Q: The target is the YdhG-like domain-containing protein from Blautia, and a 63-residue minibinder is being redesigned against it, one variant at a time.
Target: MDKGRIKNILFAADTFKECNQFLNDLANDLFEKGIIFDINKRAMSIKTKNARLICVSETLSYSGLFQRLPFDYYIFTGYARWEEHGFHKLCISRTKIGAKEIDDMNDLIRVMLGEEMLNGRGNDNKTS
Starting binder: DLEDLLDNLEYLLENFRAAVKDARETGTPEAIRMVRKIFDTIVELLPDIIAEIKREARRGGRQ

In silico complex, binder last:
């Protein structure tokens, strides 16, 4: 466990509304589980002690945080899943070598708590 | 709430400004289309903001 470093998680969706909905749904789940978090609608992000999740769509891809932060984990939906799509290429370019896909909400919660994923056999080779 | 919606608007406006800069610098049809797409997203948010202002005002409601 990297105790001195916050893990960065990229959530990518087709539209602003999908990003906003996911952010709200995640916040609700964290609240119900008693996990301390900070939601920032000015950056479309949720941060815990251990991790920061940033939502992006094409309309949010000019965000300074998206442009500056390398991502340890990713969750791609919609066009972000299509390897030949420009948005996919843009999103993957922001991920670190060895970044891992999060496939389910339980693993997302584990990462937000600073724990290891149980299903961490995703695509580990993310050079572009 | 209203502050969240205003924060969303500010974020979209930052992206809009950056997209405009990109379109001015590159001149590509793709960059210009992105400017329009962000504009349309901002326009979609405005009714939600107006509705929330009205809701707060009805509560007597300068709270």
């Amino acid at each position: 466990m990297d105790k001195g470093r916050i893990k960065n998680i990229l959530f990518a969706a087709d539209t602003f509304k999908e990003c906003n909905q996911f952010l709200n749904d995640l916040a609700n789940d964290l609240f119900e589980k008693g996990i301390i978090f900070d939601i920032n609608k000015r950056a479309m992000s949720i941060k815990t002690k251990n991790a920061r999740l940033i939502c992006v769509s094409e309309t949010l891809s000019y965000s300074g945080l998206f442009q500056r932060l390398p991502f340890d984990y990713y969750i791609f939906t919609g066009y972000a899943r299509w390897e030949e799509h420009g948005f996919h290429k843009l999103c993957i370019s922001r991920t670190k070598i060895g970044a891992k896909e999060i496939d389910d909400m339980n693993d997302l919660i584990r990462v937000m708590l600073g724990e290891e994923m149980l299903n961490g056999r995703g695509n580990d080779n993310k050079t572009s | 709430d209203l502050e969240d919606l205003l924060d969303n608007l500010e974020y979209l406006l930052e992206n809009f400004r950056a997209a405009v800069k990109d379109a001015r610098e590159t001149g590509t049809p793709e960059a210009i289309r992105m400017v329009r797409k962000i504009f349309d997203t901002i326009v979609e948010l405005l009714p939600d903001i107006i509705a929330e202002i009205k809701r707060e005002a009805r509560r007597g409601g300068r709270q």
The structures and the binding effects here are all computed estimates, and only experiments could confirm them. The first variant makes two replacements, D1N and N8Q. D1, in the loop at the binder's start, has no steady contact with the target. N8, on helix 1, packs against the target's F16 and hydrogen-bonds to the backbone of its K41. What happens?

A: The variant ranks higher and becomes the working design. Q8 still packs on the target's F16, adds K41 and M44, and trades the backbone hydrogen bond for one to N20. A likely reason is the longer side chain, which reaches more of the surface while staying polar. N1 still touches nothing, but the two replacements came together, so the credit can't be divided for certain.

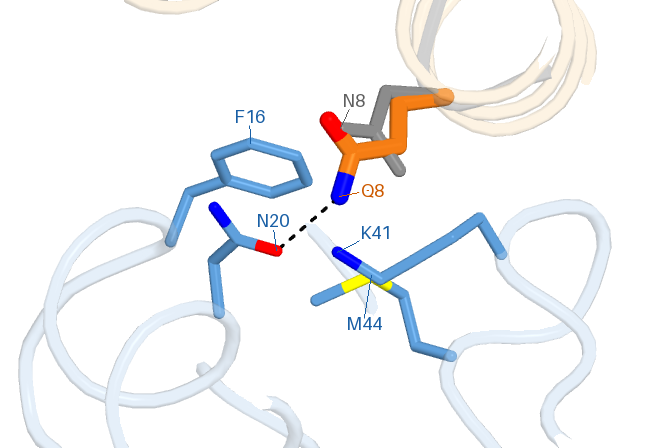
Close-up of N8Q, with the old side chain in gray, the new one in orange and the target's F16, N20, K41 and M44 in blue. The close-ups each come from a single predicted structure, whose polar contacts are dashed; the text goes by what most predictions agree on, which may be fewer bonds.

Q: Next is Y11L, also on helix 1. Y11 packs on the target's R42, A43, M44, L60 and S63, and hydrogen-bonds to S63.

A: Predicted affinity rises by a large margin, and L11 joins the working design. The contact list doesn't explain it: L11 keeps R42, M44 and L60 but loses A43, S63 and the hydrogen bond, and the binder's M34 loses its contact with Y62. Perhaps a compact, greasy side chain simply suits this spot better than a bulky aromatic ring.

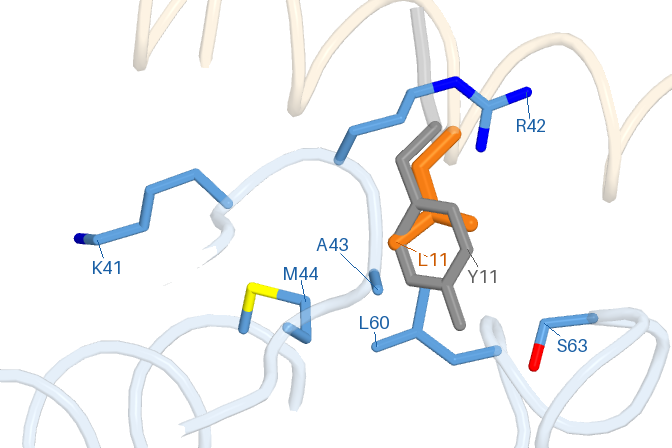
Close-up of Y11L beside the target's K41, R42, A43, M44, L60 and S63.

Q: What about E10W? E10 sits one residue before L11, packing on the target's R42 and forming a salt bridge with it.

A: The modelled interaction gets weaker, so E10 stays. W10 still packs on R42, but the salt bridge is gone. The probable cost is the loss of a negative charge facing a positive one, which a large neutral ring doesn't replace.

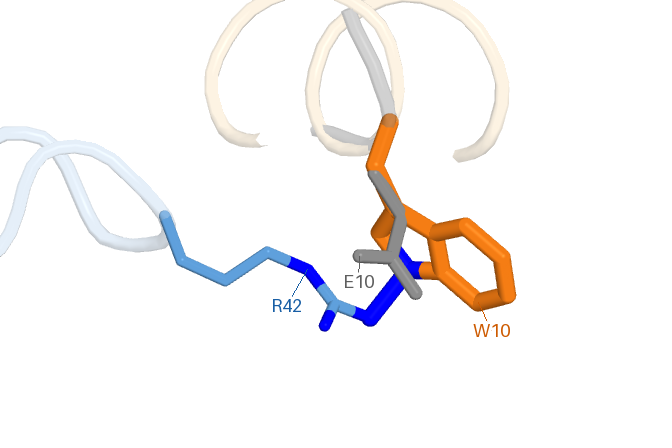
Close-up of E10W beside the target's R42.

Q: Now three replacements at once: Q8N, N15T and L45N. Q8 has the contacts gained earlier. N15, midway along helix 1, packs on the target's T59, L60 and Y62 and hydrogen-bonds to the backbone of Y62 and S63. L45, on helix 2, has no steady contact.

A: This variant ranks lower and is dropped. N8 loses M44, though it hydrogen-bonds to N20 and to the backbone of K41. T15 packs on L60, Y62 and S63, but its only hydrogen bond is now to the backbone of T59. N45 makes just a marginal contact with F16. The shorter side chains at 8 and 15 may both hurt, but the variant can't say which replacement matters most.

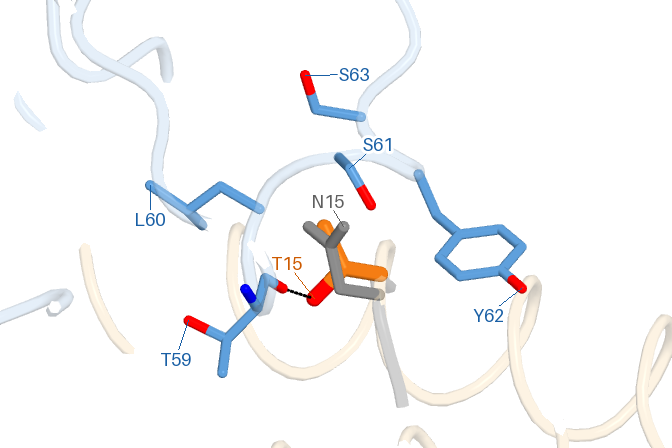
Close-up of N15T beside the target's T59, L60, S61, Y62 and S63.

Q: The next variant turns to helix 2 with M34L, I38V and P47E. M34 packs on the target's E58, I38 packs on T59, and P47 has no steady contact.

A: By the model it is more likely to bind, and all three replacements are carried forward. L34 packs on both E58 and Y62, V38 keeps T59, and E47 still touches nothing. Elsewhere, N15 loses its hydrogen bond to the backbone of S63. The regained Y62 contact at L34 may help, but nothing here separates the three.

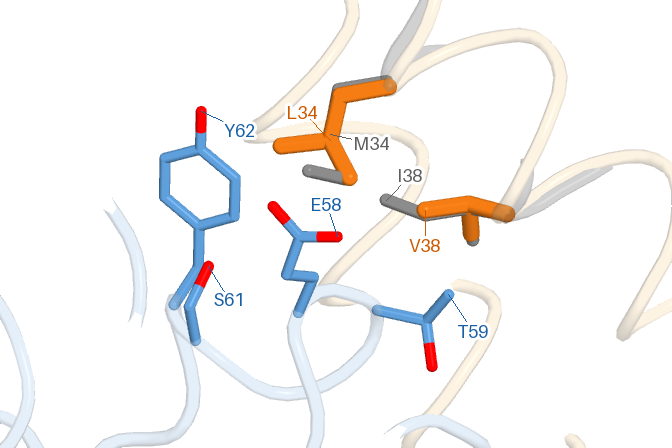
Close-up of M34L and I38V beside the target's E58, T59, S61 and Y62.

Q: Staying on helix 2, K37P replaces a lysine that forms a salt bridge with the target's E58.

A: Predicted affinity falls steeply, and the model no longer settles on a reliable binding arrangement, so there are no new contacts to read. K37 stays. Two losses probably combine: the positive charge opposite E58, and the regular helix, which proline tends to disrupt.

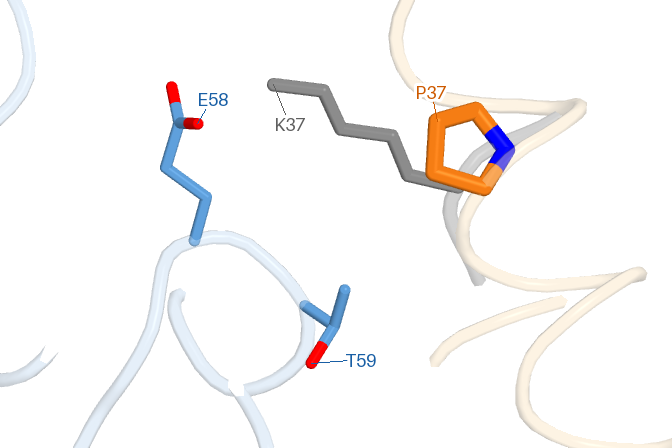
Close-up of K37P, laid onto the earlier design's pose, beside the target's E58 and T59.

Q: N15V returns to helix 1. In the working design, N15 packs on the target's T59, L60 and Y62, and hydrogen-bonds to the backbone of Y62 and to S63.

A: The variant ranks lower, and N15 is kept. V15 packs only on Y62 and S63 and makes no hydrogen bonds, while L34 loses its contact with E58. Valine has no polar group in its side chain, so it can't replace what asparagine offers these loop residues.

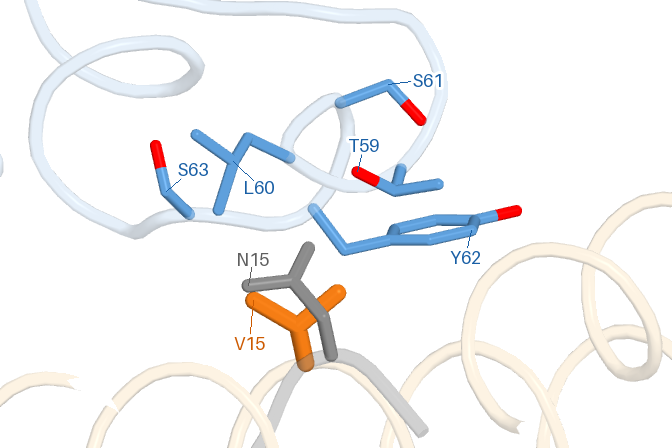
Close-up of N15V beside the target's T59, L60, S61, Y62 and S63.

Q: Does a longer greasy side chain do any better there? N15L replaces the same asparagine, with the same contacts at stake.

A: By the model, binding becomes much less likely, and the working design is unchanged. L15 packs on L60 and Y62, without hydrogen bonds. The disturbance spreads along the helix too: D7 loses K41 and L11 loses M44. Lost polarity is again the likely problem, perhaps made worse by a poor fit.

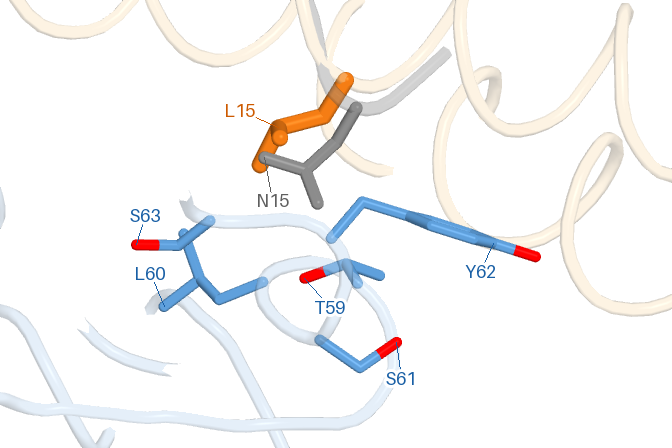
Close-up of N15L beside the target's T59, L60, S61, Y62 and S63.

Q: The next variant pairs N15Y with V38S. Tyrosine brings a hydroxyl to position 15, while V38 on helix 2 packs on the target's T59.

A: The modelled interaction gets much weaker, and neither replacement is kept. Y15 packs on L60, Y62 and S63 but forms no hydrogen bond, and S38 hardly meets T59. L34 and K37 gain contact with T59, yet D7 loses K41 and R42, and Q8 loses M44. The larger ring may push helix 1 out of its best fit, though V38S could share the blame.

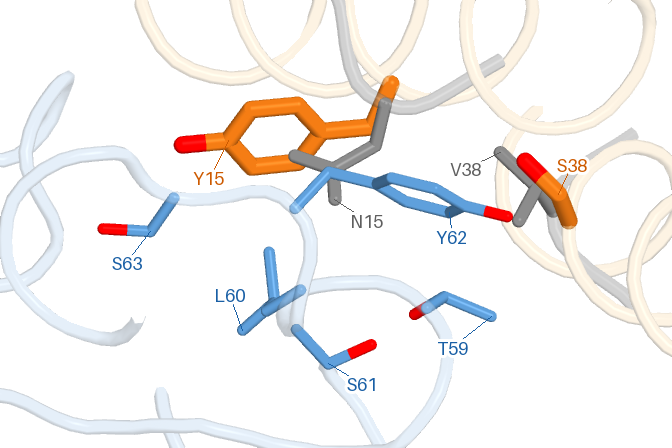
Close-up of N15Y and V38S beside the target's T59, L60, S61, Y62 and S63.

Q: A19F puts a large aromatic ring on helix 1, where the small A19 packs on the target's Y62.

A: Predicted affinity hardly moves, and the working design keeps A19. F19 packs on T59 as well as Y62, and the binder's R33 gains a salt bridge with E58. Against that, D22 loses its packing and hydrogen bond to Y62, L34 loses Y62, and the binder's E30 comes near E58, which has the same charge. Gains and losses seem to cancel.

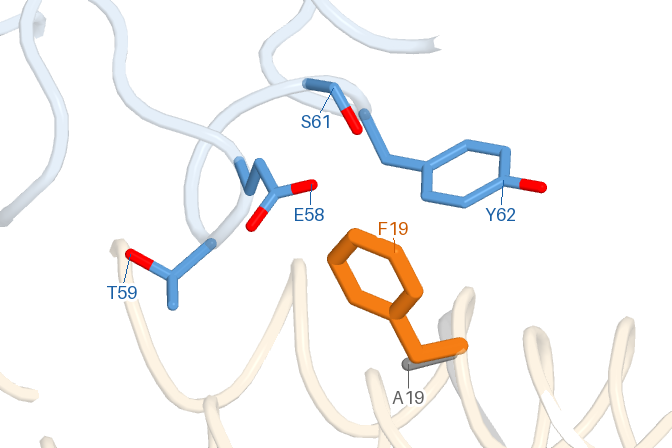
Close-up of A19F beside the target's E58, T59, S61 and Y62.

Q: N15I tries a branched, greasy side chain in place of the asparagine that holds T59, L60, Y62 and S63.

A: It ranks lower, so N15 remains. I15 packs on L60, Y62 and S63 but makes no hydrogen bonds, and L34 loses E58. As with valine, the packing that remains doesn't seem to make up for the missing polar group.

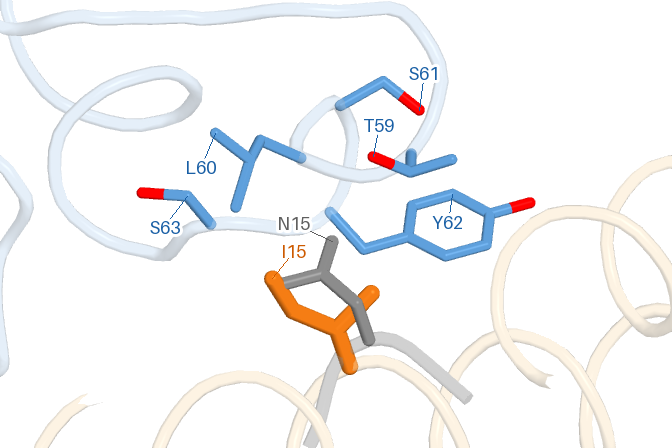
Close-up of N15I beside the target's T59, L60, S61, Y62 and S63.

Q: Now N15W comes with A18L. A18 is a small helix 1 residue packing on the target's Y62.

A: The variant falls far behind, and the model finds no dependable pose, so both replacements are rejected. Two bulkier side chains probably crowd this face of helix 1, but their effects can't be separated.

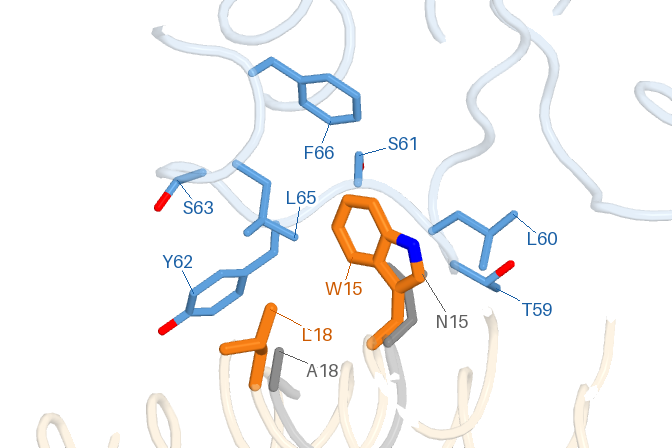
Close-up of N15W and A18L beside the target's T59, L60, S61, Y62, S63, L65 and F66.

Q: Three replacements follow on helix 1: Q8A, E10K and L11R. Q8 packs on the target's F16, K41 and M44 and hydrogen-bonds to N20; E10 pairs with R42; L11 packs on R42, M44 and L60.

A: Predicted affinity drops sharply, again without a reliable pose, and the working design stands. K10 and R11 would both bring positive charge towards the target's R42, so repulsion is a reasonable suspicion. Q8A also removes a polar side chain, and the shares can't be told apart.

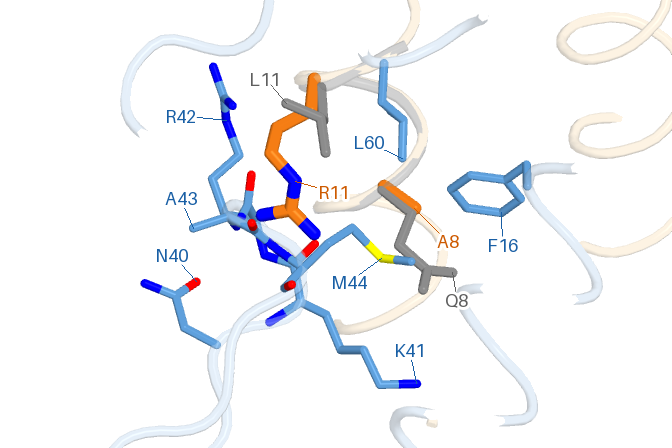
Close-up of L11R and Q8A, laid onto the earlier design's pose, beside the target's F16, N40, K41, R42, A43, M44 and L60.

Q: L34Q tests a polar side chain on helix 2, where L34 packs on the target's E58 and Y62.

A: The variant is far less likely to bind, by the model, and L34 stays. Q34 does gain a hydrogen bond to the backbone of E58 and still packs on Y62, but N15 loses its packing on T59. Giving up a greasy side chain appears to cost more than the new hydrogen bond returns.

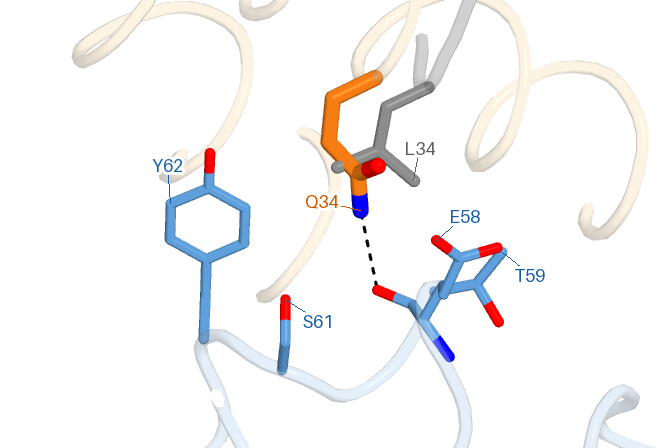
Close-up of L34Q beside the target's E58, T59, S61 and Y62.

Q: L11F restores an aromatic ring at position 11, this time without tyrosine's hydroxyl. L11 packs on the target's R42, M44 and L60.

A: The modelled interaction becomes much weaker, so L11 is retained. F11 touches more of the target, adding A43 and S63, which means contact count doesn't explain the result. Since tyrosine also ranks well below leucine here, the bulk of the ring is the likelier problem.

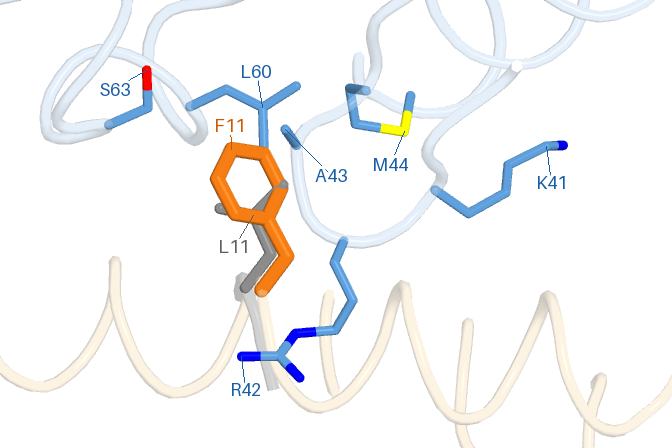
Close-up of L11F beside the target's K41, R42, A43, M44, L60 and S63.

Q: Another variant combines E14W, A18W and L34Q. E14 forms a salt bridge with the target's R42, A18 packs on Y62, and L34 packs on E58 and Y62.

A: It ranks far lower, with no trustworthy pose, and nothing is carried forward. L34Q is already harmful alone, so it probably contributes. Losing E14's charge and crowding position 18 may add to the damage, but neither is tested separately.

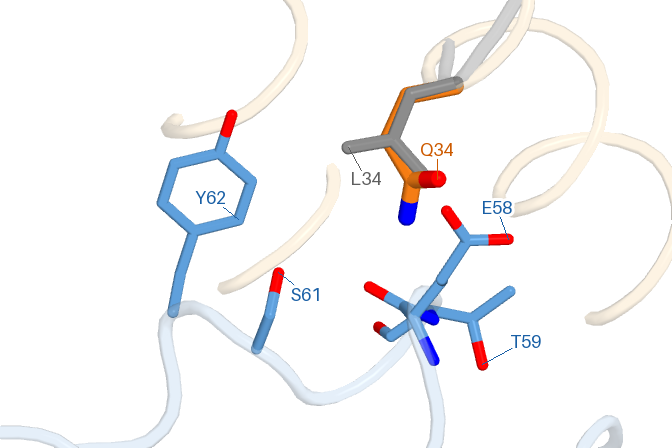
Close-up of L34Q, laid onto the earlier design's pose, beside the target's E58, T59, S61 and Y62.

Q: Which design is best overall?

A: The best is the working design as it stood after M34L, I38V and P47E. It also carries D1N, N8Q and Y11L, and it ranks far above the starting binder by the model.
Final binder: NLEDLLDQLELLLENFRAAVKDARETGTPEAIRLVRKVFDTIVELLEDIIAEIKREARRGGRQ

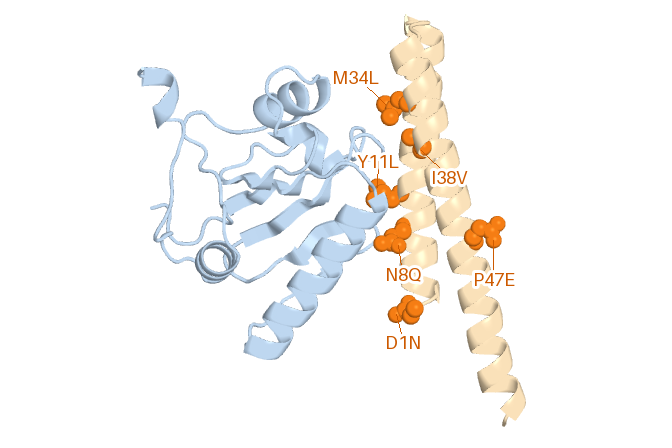
The whole final complex, with the target in pale blue, the binder in pale orange and the side chains that differ from the start as orange spheres.

Q: So what does this target want from a binder?

A: The predictions favor a helix 1 that matches the loop around the target's K41 and R42 and the stretch from T59 to S63. Position 11 wants leucine: both aromatic rings tried there rank far lower. Position 15 wants asparagine, whose polar side chain can pack and hydrogen-bond at once; every replacement tried ranks lower, though threonine, tyrosine and tryptophan were tested only alongside other changes. Position 10 wants a negative charge facing R42, and E14 seems to serve the same purpose. Glutamine looks good at position 8, with less certainty because its replacements always came in company.

On helix 2, position 34 wants a greasy side chain, with leucine favored over glutamine and perhaps over methionine. Position 37 suits lysine, opposite E58, and proline should be avoided there. Position 19 tolerates either alanine or phenylalanine, while bulk at position 18 looks risky but is unproven. Above all, more contacts don't guarantee a better prediction: charge, polarity and size have to suit each spot.